User: The target is the four helix bundle protein from Polyangiaceae, and the binder is a nanobody.
Target sequence: MAEWPSMTHDHHARLDHENLDVYRCSLEFLHLSLRLVRELPERGEAELRSQLKRAAMSIPLNIAEGAGKPTSADRARYHAIARGSAMECAALIDVCAVAHYLAEDDARSAKQLLLRIVSMLTKMCR
Starting binder, the first reference, numbered straight along the chain: QVQLQESGGGLVQAGGSLRLSCAASGSLDSDVIVGWYRQAPGKQREFVAISVGGDTGEAGSVKGRFTISRDNAKNTVYLQMNSLEPEDTAVYYCNVFKPGALYWGQGTQVTVSA

Computed backbone of the complex, before any changes:
Amino acid sequence: MAEWPSMTHDHHARLDHENLDVYRCSLEFLHLSLRLVRELPERGEAELRSQLKRAAMSIPLNIAEGAGKPTSADRARYHAIARGSAMECAALIDVCAVAHYLAEDDARSAKQLLLRIVSMLTKMCR
Amino acid sequence: QVQLQESGGGLVQAGGSLRLSCAASGSLDSDVIVGWYRQAPGKQREFVAISVGGDTGEAGSVKGRFTISRDNAKNTVYLQMNSLEPEDTAVYYCNVFKPGALYWGQGTQVTVSA
């Protein structure tokens, strides 16, 4: 059994720093998204609710899948998929904001997280 | 602060099944994101499964064979592993994400013999 790197770090340090940063940020956004979908109308908008949840969950899933790939080309491919999902989330947040389903502060916080995620993934796709 | 303890690992023949458990010291509300990862000898830790609310996702290599679930009343996360293959041999770790912090367990060994 391979020994864990460094015994002085907390458990988060087991991932590469860049992957850990974007992964944590994607989980922060996923957590926020679950709260936001509860603010959507209870009746109607089931598809909007489903689309946002699926796109939001796709971000950390593809980051995590890519982190396990042996080649840089495979890793970049998964990071690009995650980036596309983050951009889809941004569009869905815009739809929610136009429909007045979300408070402006919530939409802004969601978009700020997504901008960070997209920025990090853009660097990682190269 | 959340503490996680995995159990249920062991030696199993190819084609067999195991169910891993992860006991959490803190509350597992529906908003809490939980997951399983694994690390085989000489390899990087890799994603296995994630669960949040009523939604789940699995890595492509285990989709259809592994199922993540949770019992929030017992603060426990599970990984049901079916149709096990020797390539599934690894230390399995659960994790929990709460805003601001990502917590990991100490791992449980799963060994699948041919």
All structures and binding effects discussed here are computed predictions; none has been measured in a laboratory.
Is serine in place of Gly53, together with tyrosine in place of Glu58, predicted to bind more strongly than the reference?

Advisor: Yes, tighter binding is predicted, and this variant becomes the reference. Both positions are in CDR2, and neither original residue has a steady contact with the target. Ser53 now rests against the target's Leu34, while Tyr58 just grazes its Leu61. Perhaps the added side chains fill space the old ones left unused, but the two swaps come together, so neither can be credited alone.

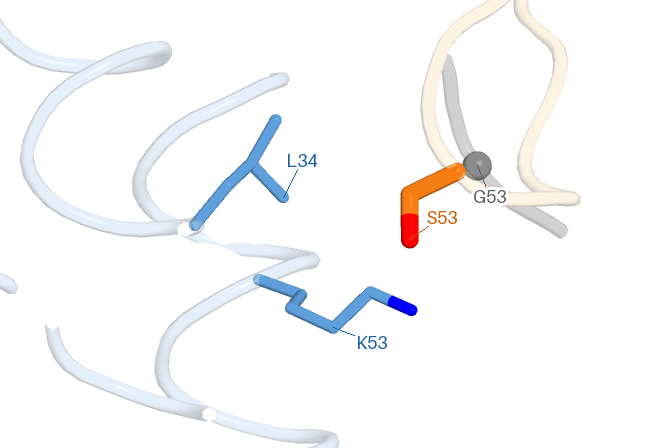
Serine in place of Gly53, near the target's Leu34 and Lys53; the old side chain is gray, the new one orange and the target's residues blue. Each close-up shows one of several predicted models, with close polar atoms joined by dashes; the discussion ignores those that don't recur across predictions.

User: Next, methionine in place of both Ile33 (CDR1) and Phe97 (CDR3), alanine in place of Gly57 (CDR2) and aspartate in place of Asn95 (CDR3). Is predicted binding to the target diminished?

Advisor: Yes, the prediction is that it is greatly diminished, so the reference stays. In the reference, Ile33 lies against the target's Leu27, Leu30 and His31, and Phe97 covers Leu27 and Glu28. Gly57 only skims Leu61, and Asn95 has no steady contact. The variant gets no trustworthy placement, so its new contacts can't be read. One possible reason is that methionine lacks phenylalanine's broad ring, though four swaps at once leave the cause open.

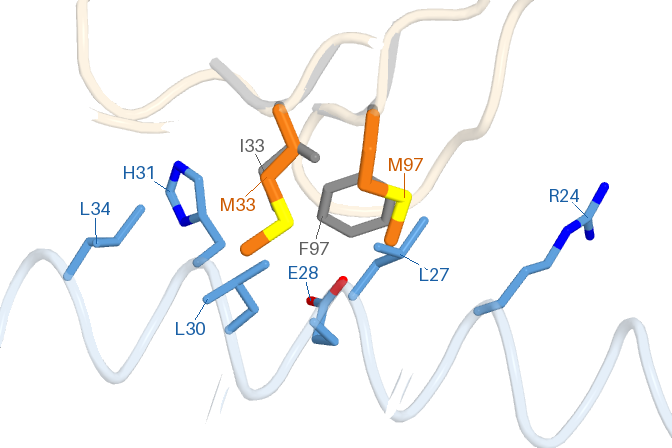
Methionine in place of Ile33 and Phe97, laid onto the earlier design's pose, near the target's Leu27, Glu28, Leu30 and His31.

User: I'd welcome your opinion on whether aspartate in place of both Thr56 and Gly57, neighbours in CDR2, pushes the binder's predicted affinity up or down.

Advisor: Down, and by a wide margin, according to the model. The reference is kept. Thr56 lightly touches the target's Met57, and Gly57 lightly touches Leu61. With two aspartates there, the model can't settle on a reliable pose. A likely reason is that negative charges are poorly suited to these nonpolar neighbours, but the swaps aren't tested separately.

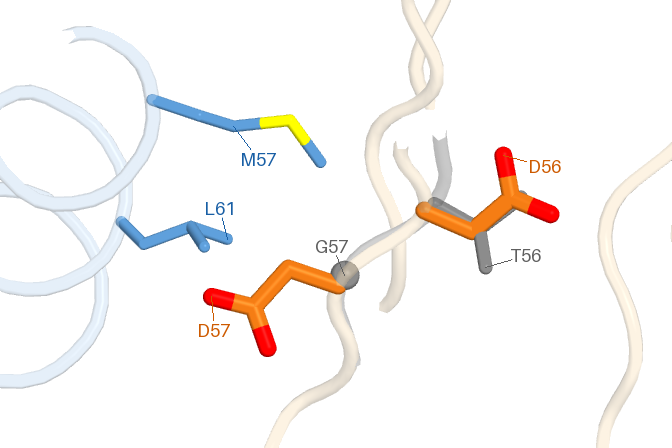
Aspartate in place of Thr56 and Gly57, laid onto the earlier design's pose, near the target's Met57 and Leu61.

User: Is tryptophan in place of Asp31 (CDR1) and Gly57 (CDR2), with asparagine in place of Pro99 (CDR3), predicted to bind more strongly than the reference?

Advisor: No, binding is predicted to weaken, and the reference remains. Asp31 forms a salt bridge with the target's Arg38. Trp31 instead spreads over Leu34, Arg35 and Arg38, and Trp57 gains contact with Met57 and Leu61. Asn99 loses the touch that Pro99 has with His31. The whole pose shifts too, costing Ile50 its contact with Leu61, Ser53 its contact with Leu34, and Gly100 its backbone hydrogen bond to Glu28. An uncharged tryptophan can't replace the salt bridge, which may be part of the cost.

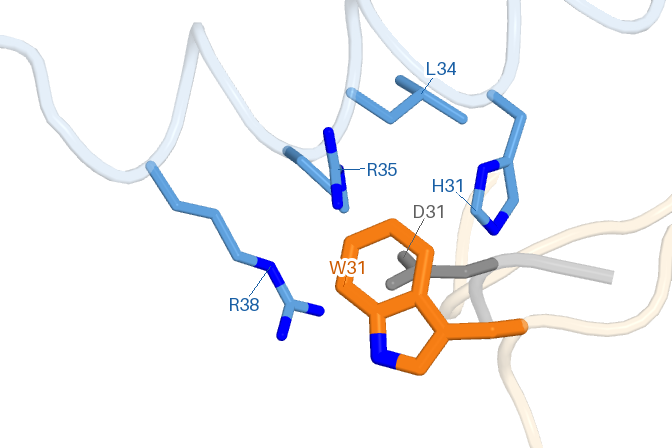
Tryptophan in place of Asp31, near the target's His31, Leu34, Arg35 and Arg38.

User: Now isoleucine in place of Leu28 (CDR1) and Ala101 (CDR3), serine in place of Thr56 (CDR2) and lysine in place of Gly100 (CDR3). Is this variant predicted to bind less well?

Advisor: No; its binding is predicted to be enhanced, and it becomes the new reference. Lys100 lies along the target's Glu28, replacing the backbone hydrogen bond Gly100 made there. Ser56 keeps Thr56's faint touch on Met57, and neither isoleucine has a steady contact. Leu102 gains Arg24, while Ile50 loses Leu61 and Asp55 loses its salt bridge with Lys53. Lysine's positive charge plausibly suits Glu28, though the gain belongs to the group of four.

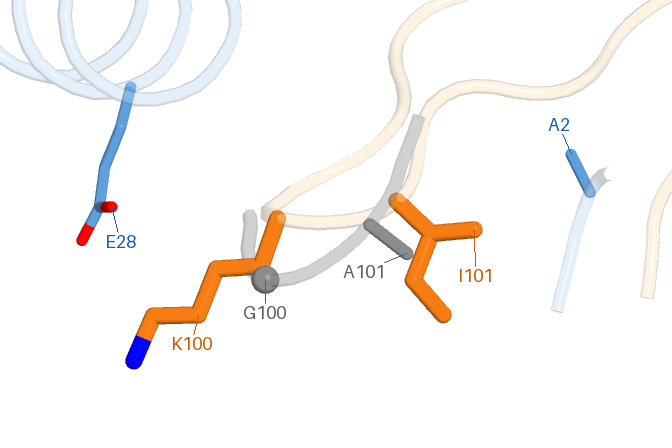
Lysine in place of Gly100 and isoleucine in place of Ala101, near the target's Ala2 and Glu28.

User: Up or down, in the predicted affinity: threonine in place of Val32 (CDR1), isoleucine in place of Lys98 and aspartate in place of Pro99 (both CDR3)?

Advisor: Up, the model suggests, and these three swaps are carried forward. None of the new side chains holds a steady target contact, and Asp99 gives up Pro99's contact with His31. Elsewhere, Asp31 now reaches Leu34, Ile33 reaches His31 and Ile50 regains Leu61, while Ser53 slips from steady to slight contact with Leu34. The benefit may therefore be indirect; the contacts don't show which swap matters.

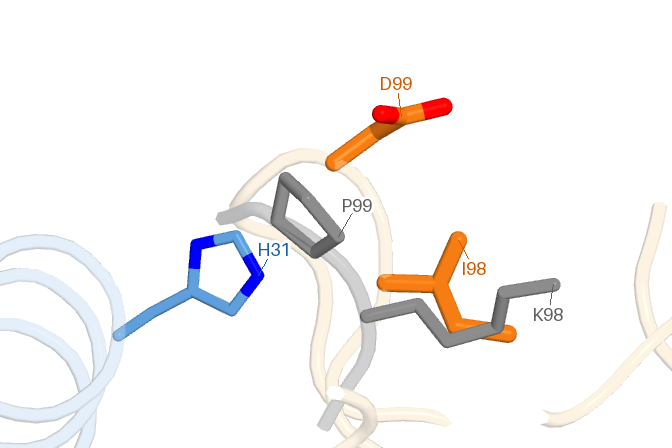
Aspartate in place of Pro99 and isoleucine in place of Lys98, near the target's His31.

User: Is serine in place of Asp31, with leucine in place of Ile33, both in CDR1, predicted to bind more strongly than the reference?

Advisor: No, binding is predicted to be far weaker, so the reference is unchanged. Asp31 touches the target's Leu34 and has a salt bridge with Arg38. Ser31 has neither, only a backbone hydrogen bond to His31. Leu33 keeps Leu27 and Leu30 but loses His31. Tyr37 trades its packing against Tyr23 for a hydrogen bond. The missing negative charge opposite Arg38 is a plausible cause, but the leucine swap may also contribute.

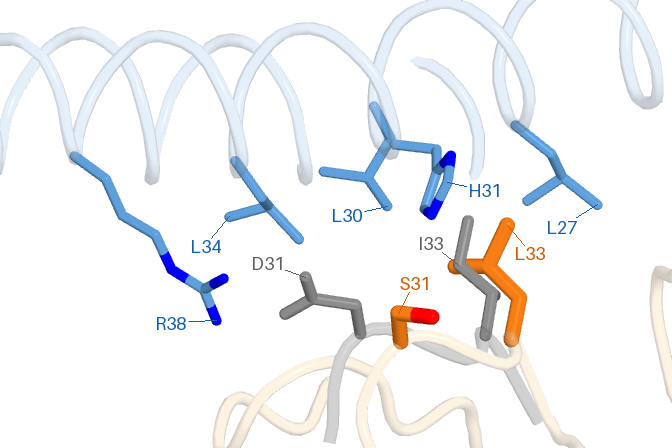
Serine in place of Asp31 and leucine in place of Ile33, near the target's Leu27, Leu30, His31, Leu34 and Arg38.

User: Four CDR2 swaps: glutamate in place of Val52, tryptophan in place of Ser56, tyrosine in place of Gly57 and valine in place of Tyr58. Is predicted binding diminished?

Advisor: Yes, diminished, by the model's estimate; the reference holds. Val52 sits against the target's Leu30 and Leu34. Glu52 keeps Leu34 and adds Met57 but loses Leu30. Tyr57 gains firm contact with Met57 and Leu61, whereas Trp56 and Val58 lose the slight touches their predecessors had. Asp31 also loses Leu34. Placing a charge among nonpolar residues probably hurts at position 52, though the other swaps could share the blame.

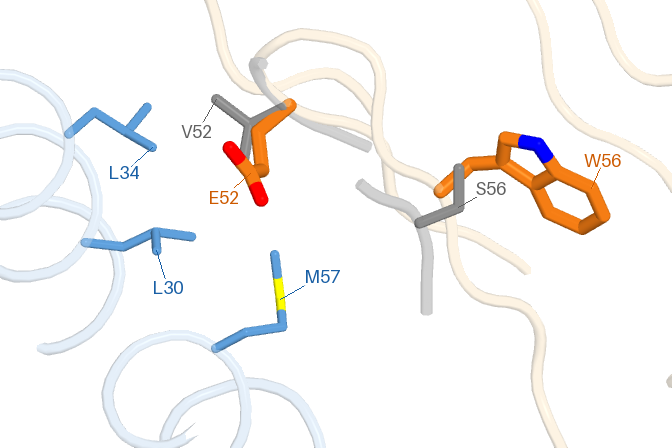
Glutamate in place of Val52 and tryptophan in place of Ser56, near the target's Leu30, Leu34 and Met57.

User: What about phenylalanine in place of Ile33 (CDR1) and aspartate in place of Ser53 (CDR2)? Does the predicted affinity go up or down?

Advisor: Down, and steeply, in the prediction. The reference stays in place. Phe33 touches the target's Tyr23, Leu27 and Leu30 but no longer His31. Asp53 gains a salt bridge with Lys53 and a firmer hold on Leu34. Tyr37 gains a hydrogen bond to Tyr23 and Ile50 gains Met57, but Asp31 loses Leu34 and Gly60 loses its backbone hydrogen bond to Glu65. Phenylalanine's extra bulk may disturb the fit, but the contacts don't fully explain so large a loss.

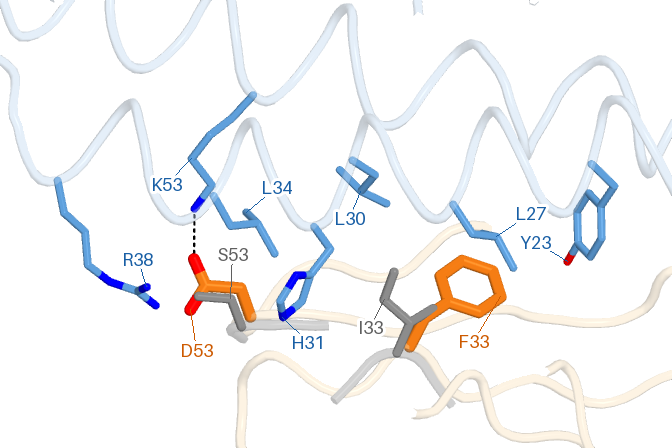
Phenylalanine in place of Ile33 and aspartate in place of Ser53, near the target's Tyr23, Leu30, His31, Leu34 and Lys53.

User: Is this set predicted to outdo the reference: tyrosine in place of Ile33 (CDR1), lysine in place of Ser56 (CDR2), and histidine in place of Phe97 and tryptophan in place of Tyr103 (both CDR3)?

Advisor: No, much weaker binding is expected, and nothing is carried forward. Tyr33 gains a hydrogen bond to the target's Tyr23 and keeps Leu27, but loses Leu30 and His31. His97 keeps Leu27 and loses Glu28. Lys56 still only skims Met57, and Trp103 loses a faint touch on Ala2. The pose shifts: Tyr37 gains a hydrogen bond to Tyr23, Ile50 gains Met57 and Ser53 gains Leu34, while Trp104 loses Trp4. More polar side chains at 33 and 97 may suit this nonpolar patch less well.

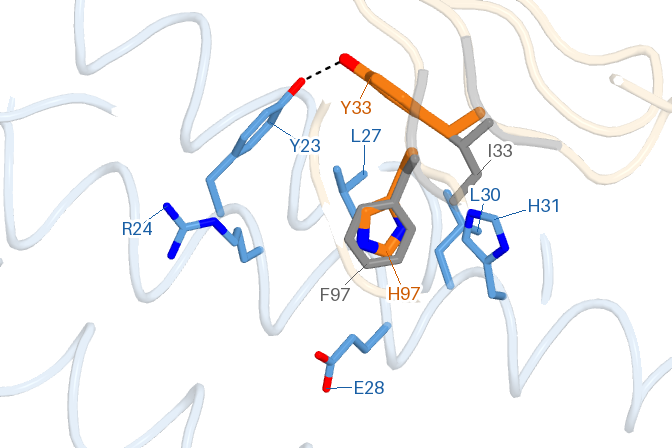
Tyrosine in place of Ile33 and histidine in place of Phe97, near the target's Tyr23, Leu27, Glu28, Leu30 and His31.

User: Is predicted binding diminished with leucine in place of both Asp31 and Ile33 (CDR1) and tyrosine in place of Asp55 (CDR2)?

Advisor: Yes, severely, on the model's reckoning, and the reference survives. Leu31 still touches the target's Leu34 and Arg38 but can't form the salt bridge. Leu33 keeps only Leu30. Tyr55 makes firmer contact with Lys53 than Asp55 did, but loses a slight touch on Met57. New hydrogen bonds from Ser30 to Arg38 and Tyr37 to Tyr23, plus contact between Ser53 and Leu34, don't rescue it. Loss of the charge at position 31 is again a reasonable suspect, not a proven one.

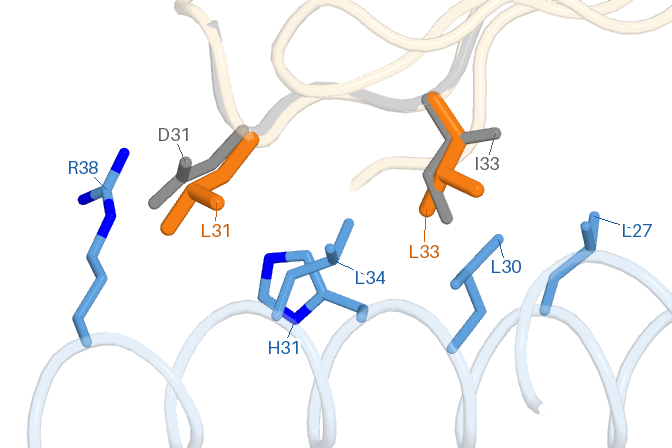
Leucine in place of Asp31 and Ile33, near the target's Leu27, Leu30, His31, Leu34 and Arg38.

User: I'd like your view on tyrosine in place of Ile50 and asparagine in place of Ala59, both in CDR2. Which way does the predicted affinity move?

Advisor: Down, with a large predicted loss; the reference is retained. Tyr50 keeps the target's Leu61 and adds Met57, and Asn59 merely brushes Glu65, as Ala59 does. Tyr37 gains a hydrogen bond to Tyr23, Ser53 gains Leu34 and Asp55 gains Met57. Against that, Asp31 loses Leu34, Ile33 loses His31 and Val52 loses Leu30. The larger tyrosine may push neighbouring residues out of their preferred places.

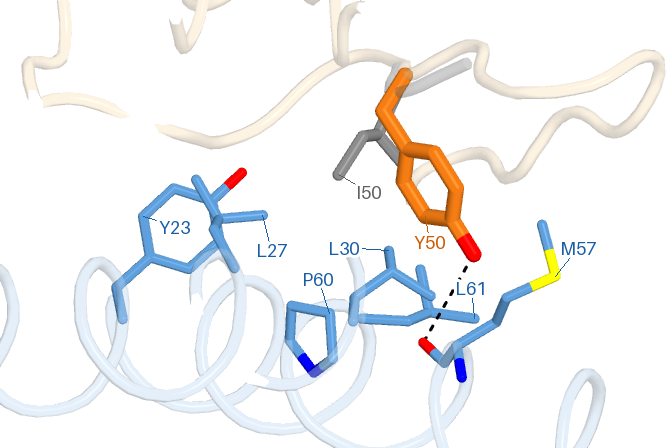
Tyrosine in place of Ile50, near the target's Leu30, Met57, Pro60 and Leu61.

User: Does tryptophan in place of Tyr58 (CDR2), with threonine in place of Phe97 and histidine in place of Lys100 (both CDR3), improve on the reference's predicted binding?

Advisor: No, the model predicts a drastic weakening, so the reference stands. Phe97 covers the target's Leu27 and Glu28, Lys100 has a salt bridge with Glu28, and Tyr58 lightly meets Leu61. The variant yields no dependable pose. Threonine is much smaller than phenylalanine and could leave Leu27 poorly covered, but the three swaps can't be separated.

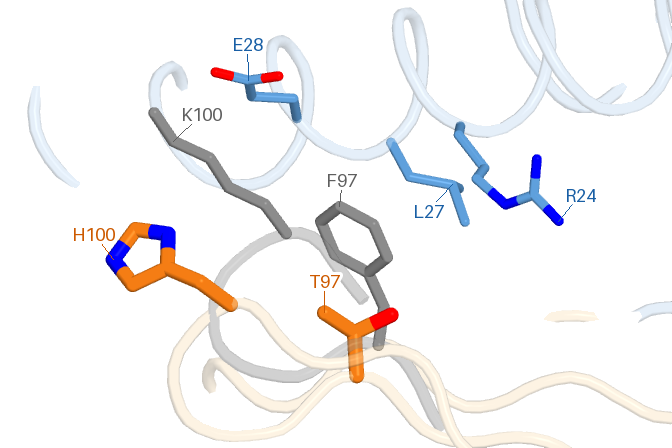
Threonine in place of Phe97 and histidine in place of Lys100, laid onto the earlier design's pose, near the target's Arg24, Leu27 and Glu28.

User: Next, leucine in place of Ile33 (CDR1) and Phe97 (CDR3), with valine in place of Ile50 and methionine in place of Ser53 (both CDR2). Is predicted binding diminished?

Advisor: Yes, very much so, if the prediction holds, and the reference is kept. Ile33 and Phe97 both lie on the target's Leu27, Ile50 meets Leu61 and Ser53 touches Leu34 lightly. No convincing placement emerges for the variant. All four newcomers are nonpolar, so greasiness alone doesn't seem to be enough; size and shape may matter too.

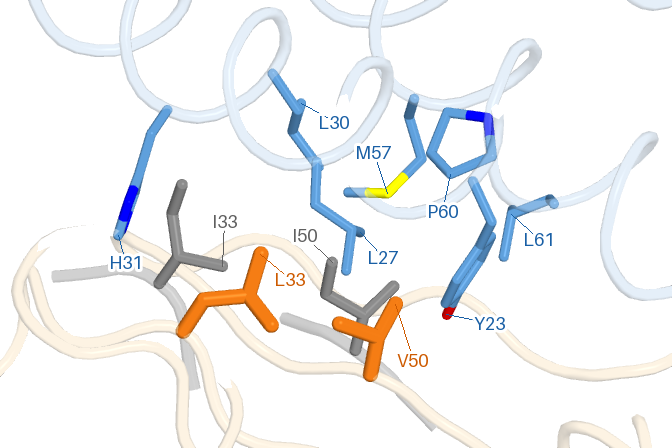
Leucine in place of Ile33 and valine in place of Ile50, near the target's Leu27, Leu30, His31, Met57 and Leu61.

User: And leucine in place of Ile33 (CDR1), valine in place of Ile50 (CDR2) and glutamine in place of Leu102 (CDR3): predicted affinity up or down?

Advisor: Down, again by a large predicted amount, with no change of reference. Leu102 lies against the target's Tyr23, Arg24 and Leu27, beside the area Ile33 covers. Here too the pose is unresolved. Glutamine is polar where leucine is not, which may weaken that contact, but the swaps at 33 and 50 are equally open to suspicion.

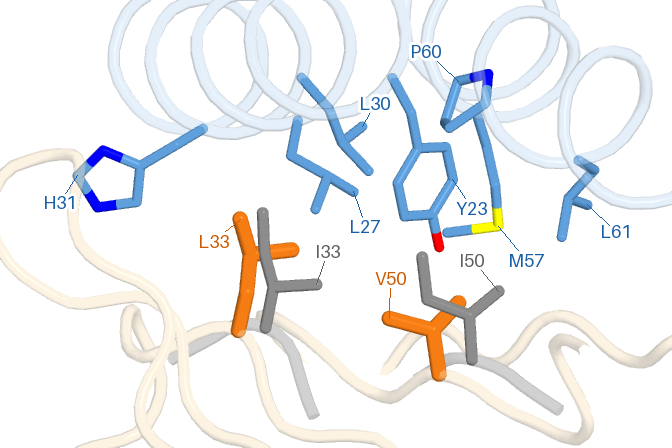
Leucine in place of Ile33 and valine in place of Ile50, near the target's Tyr23, Leu27, Leu30, His31 and Leu61.

User: Is a CDR2 set of isoleucine in place of Val52, glycine in place of Asp55 and lysine in place of Gly57 predicted to bind more strongly than the reference?

Advisor: No, binding is predicted to fall far below the reference's, which remains. Ile52 keeps the target's Leu30 and Leu34 and adds Met57, and Lys57 makes firmer contact with Leu61. Gly55 loses slight touches on Lys53 and Met57. Tyr37 gains a hydrogen bond to Tyr23, Phe97 gains His31 and Lys100 gains a backbone hydrogen bond to Arg24. However, Asp31 loses Leu34, Ile50 loses Leu61 and Gly60 loses its backbone hydrogen bond to Glu65. A charged lysine beside Leu61 may be unfavourable, but the contacts give no clear explanation.

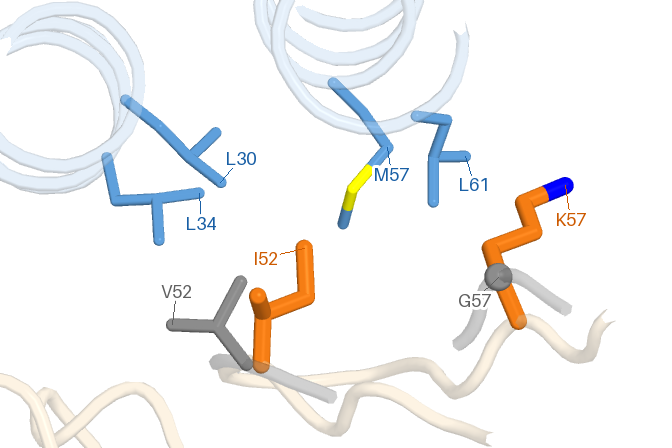
Isoleucine in place of Val52 and lysine in place of Gly57, near the target's Leu30, Leu34, Met57 and Leu61.

User: Is predicted binding diminished with leucine in place of Val52 (CDR2) and tyrosine in place of both Phe97 and Leu102 (CDR3)?

Advisor: Yes, profoundly, in the computed ranking; the reference is untouched. Val52 contacts the target's Leu30 and Leu34, Phe97 contacts Leu27 and Glu28, and Leu102 contacts Tyr23, Arg24 and Leu27. The variant has no pose worth interpreting. Tyrosine keeps an aromatic ring at 97 but adds a polar hydroxyl, which may not be tolerated there. That remains a guess with three swaps together.

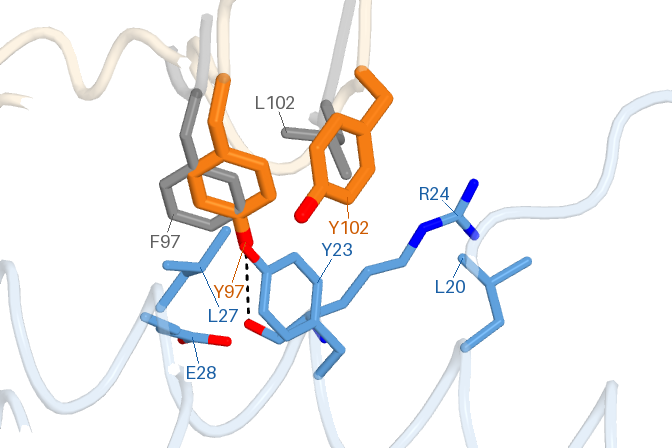
Tyrosine in place of Leu102 and Phe97, near the target's Leu20, Tyr23, Arg24, Leu27 and Glu28.

User: Up or down in predicted affinity for serine in place of Asp55 and lysine in place of Ser56 (CDR2), plus arginine in place of Phe97 and glycine in place of Lys100 (CDR3)?

Advisor: Down, heavily, the model indicates, so the reference carries on. Asp55 and Ser56 make only slight contacts, with Lys53 and Met57 for the first and Met57 for the second. Phe97 and Lys100 are more engaged, meeting at the target's Glu28. The variant can't be placed with confidence. Glycine has no charge to pair with Glu28, a possible part of the loss alongside the missing phenylalanine.

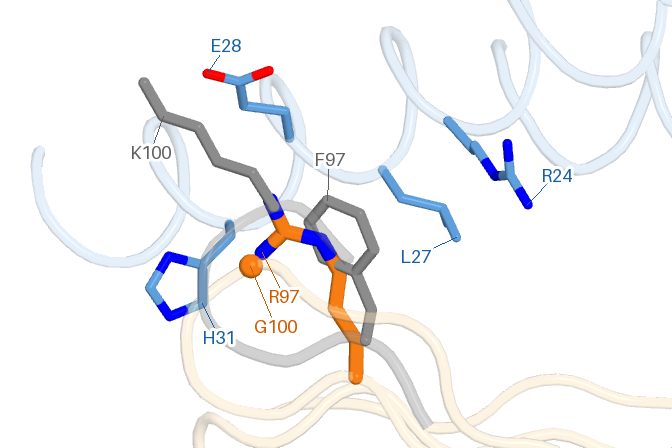
Arginine in place of Phe97 and glycine in place of Lys100, near the target's Arg24, Leu27, Glu28 and His31.

User: Is alanine in place of Ile33 (CDR1), with tyrosine in place of Ser53 and lysine in place of Gly57 (CDR2) and isoleucine in place of Phe97 (CDR3), predicted to improve on the reference?

Advisor: No, binding is predicted to be far weaker, and the reference is not replaced. Ile33 and Phe97 together cover the target's Leu27, Glu28, Leu30 and His31, while Ser53 and Gly57 only skim Leu34 and Leu61. The model finds no credible arrangement for the variant. Alanine and isoleucine are smaller than the residues they replace, so less of that surface may be covered.

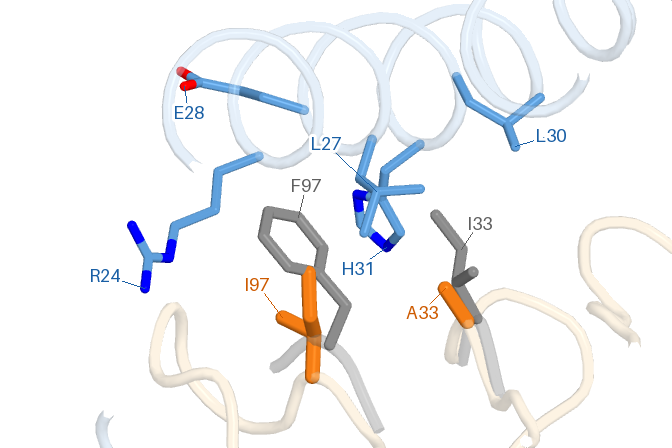
Isoleucine in place of Phe97 and alanine in place of Ile33, laid onto the earlier design's pose, near the target's Leu27, Glu28, Leu30 and His31.

User: Which design is the overall best, then?

Advisor: It is the reference set by the variant with Thr32, Ile98 and Asp99, which also carries Ser53, Tyr58, Ile28, Ser56, Lys100 and Ile101. It is predicted to bind far better than the starting design.
Final binder sequence: QVQLQESGGGLVQAGGSLRLSCAASGSIDSDTIVGWYRQAPGKQREFVAISVSGDSGYAGSVKGRFTISRDNAKNTVYLQMNSLEPEDTAVYYCNVFIDKILYWGQGTQVTVSA

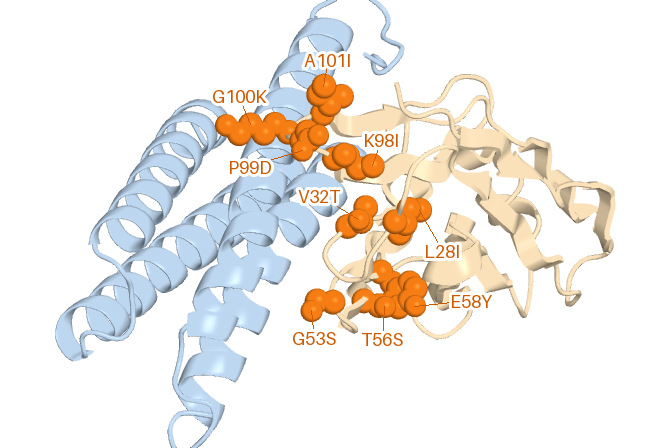
The whole final complex, with the target pale blue, the binder pale orange and the side chains that differ from the start shown as orange spheres.

User: What does this target want from a binder?

Advisor: The predictions favor a nonpolar core flanked by matched charges. Ile33, Phe97 and Leu102 cover the target's helix around Tyr23, Leu27 and His31, while Val52 and Ile50 extend the contact to Leu30, Leu34 and Leu61. Every replacement tried at these five positions ranks lower, even similar nonpolar ones, so keeping the originals is the safer choice. Those swaps always came in groups, however, so no single position is proven essential.

At the edges, the predictions favor a negative side chain at 31, facing Arg38, and a positive one at 100, facing Glu28. Serine, tryptophan and leucine all do worse at 31, as do histidine and glycine at 100, again alongside other swaps. At 53, small serine belongs to a winning pair, while aspartate, methionine and tyrosine appear only in losing sets. Gly57 is best left alone: small, bulky and charged replacements all sit in variants predicted to be weaker. Position 99 is freer, since aspartate there is part of a predicted improvement despite losing contact with His31.

The framework also contributes through Tyr37, Phe47, Gly60 and Trp104, none of which is varied here. Finally, avoid judging a swap by the contacts it adds: several losing variants gain hydrogen bonds, or even a salt bridge, while disturbing contacts elsewhere.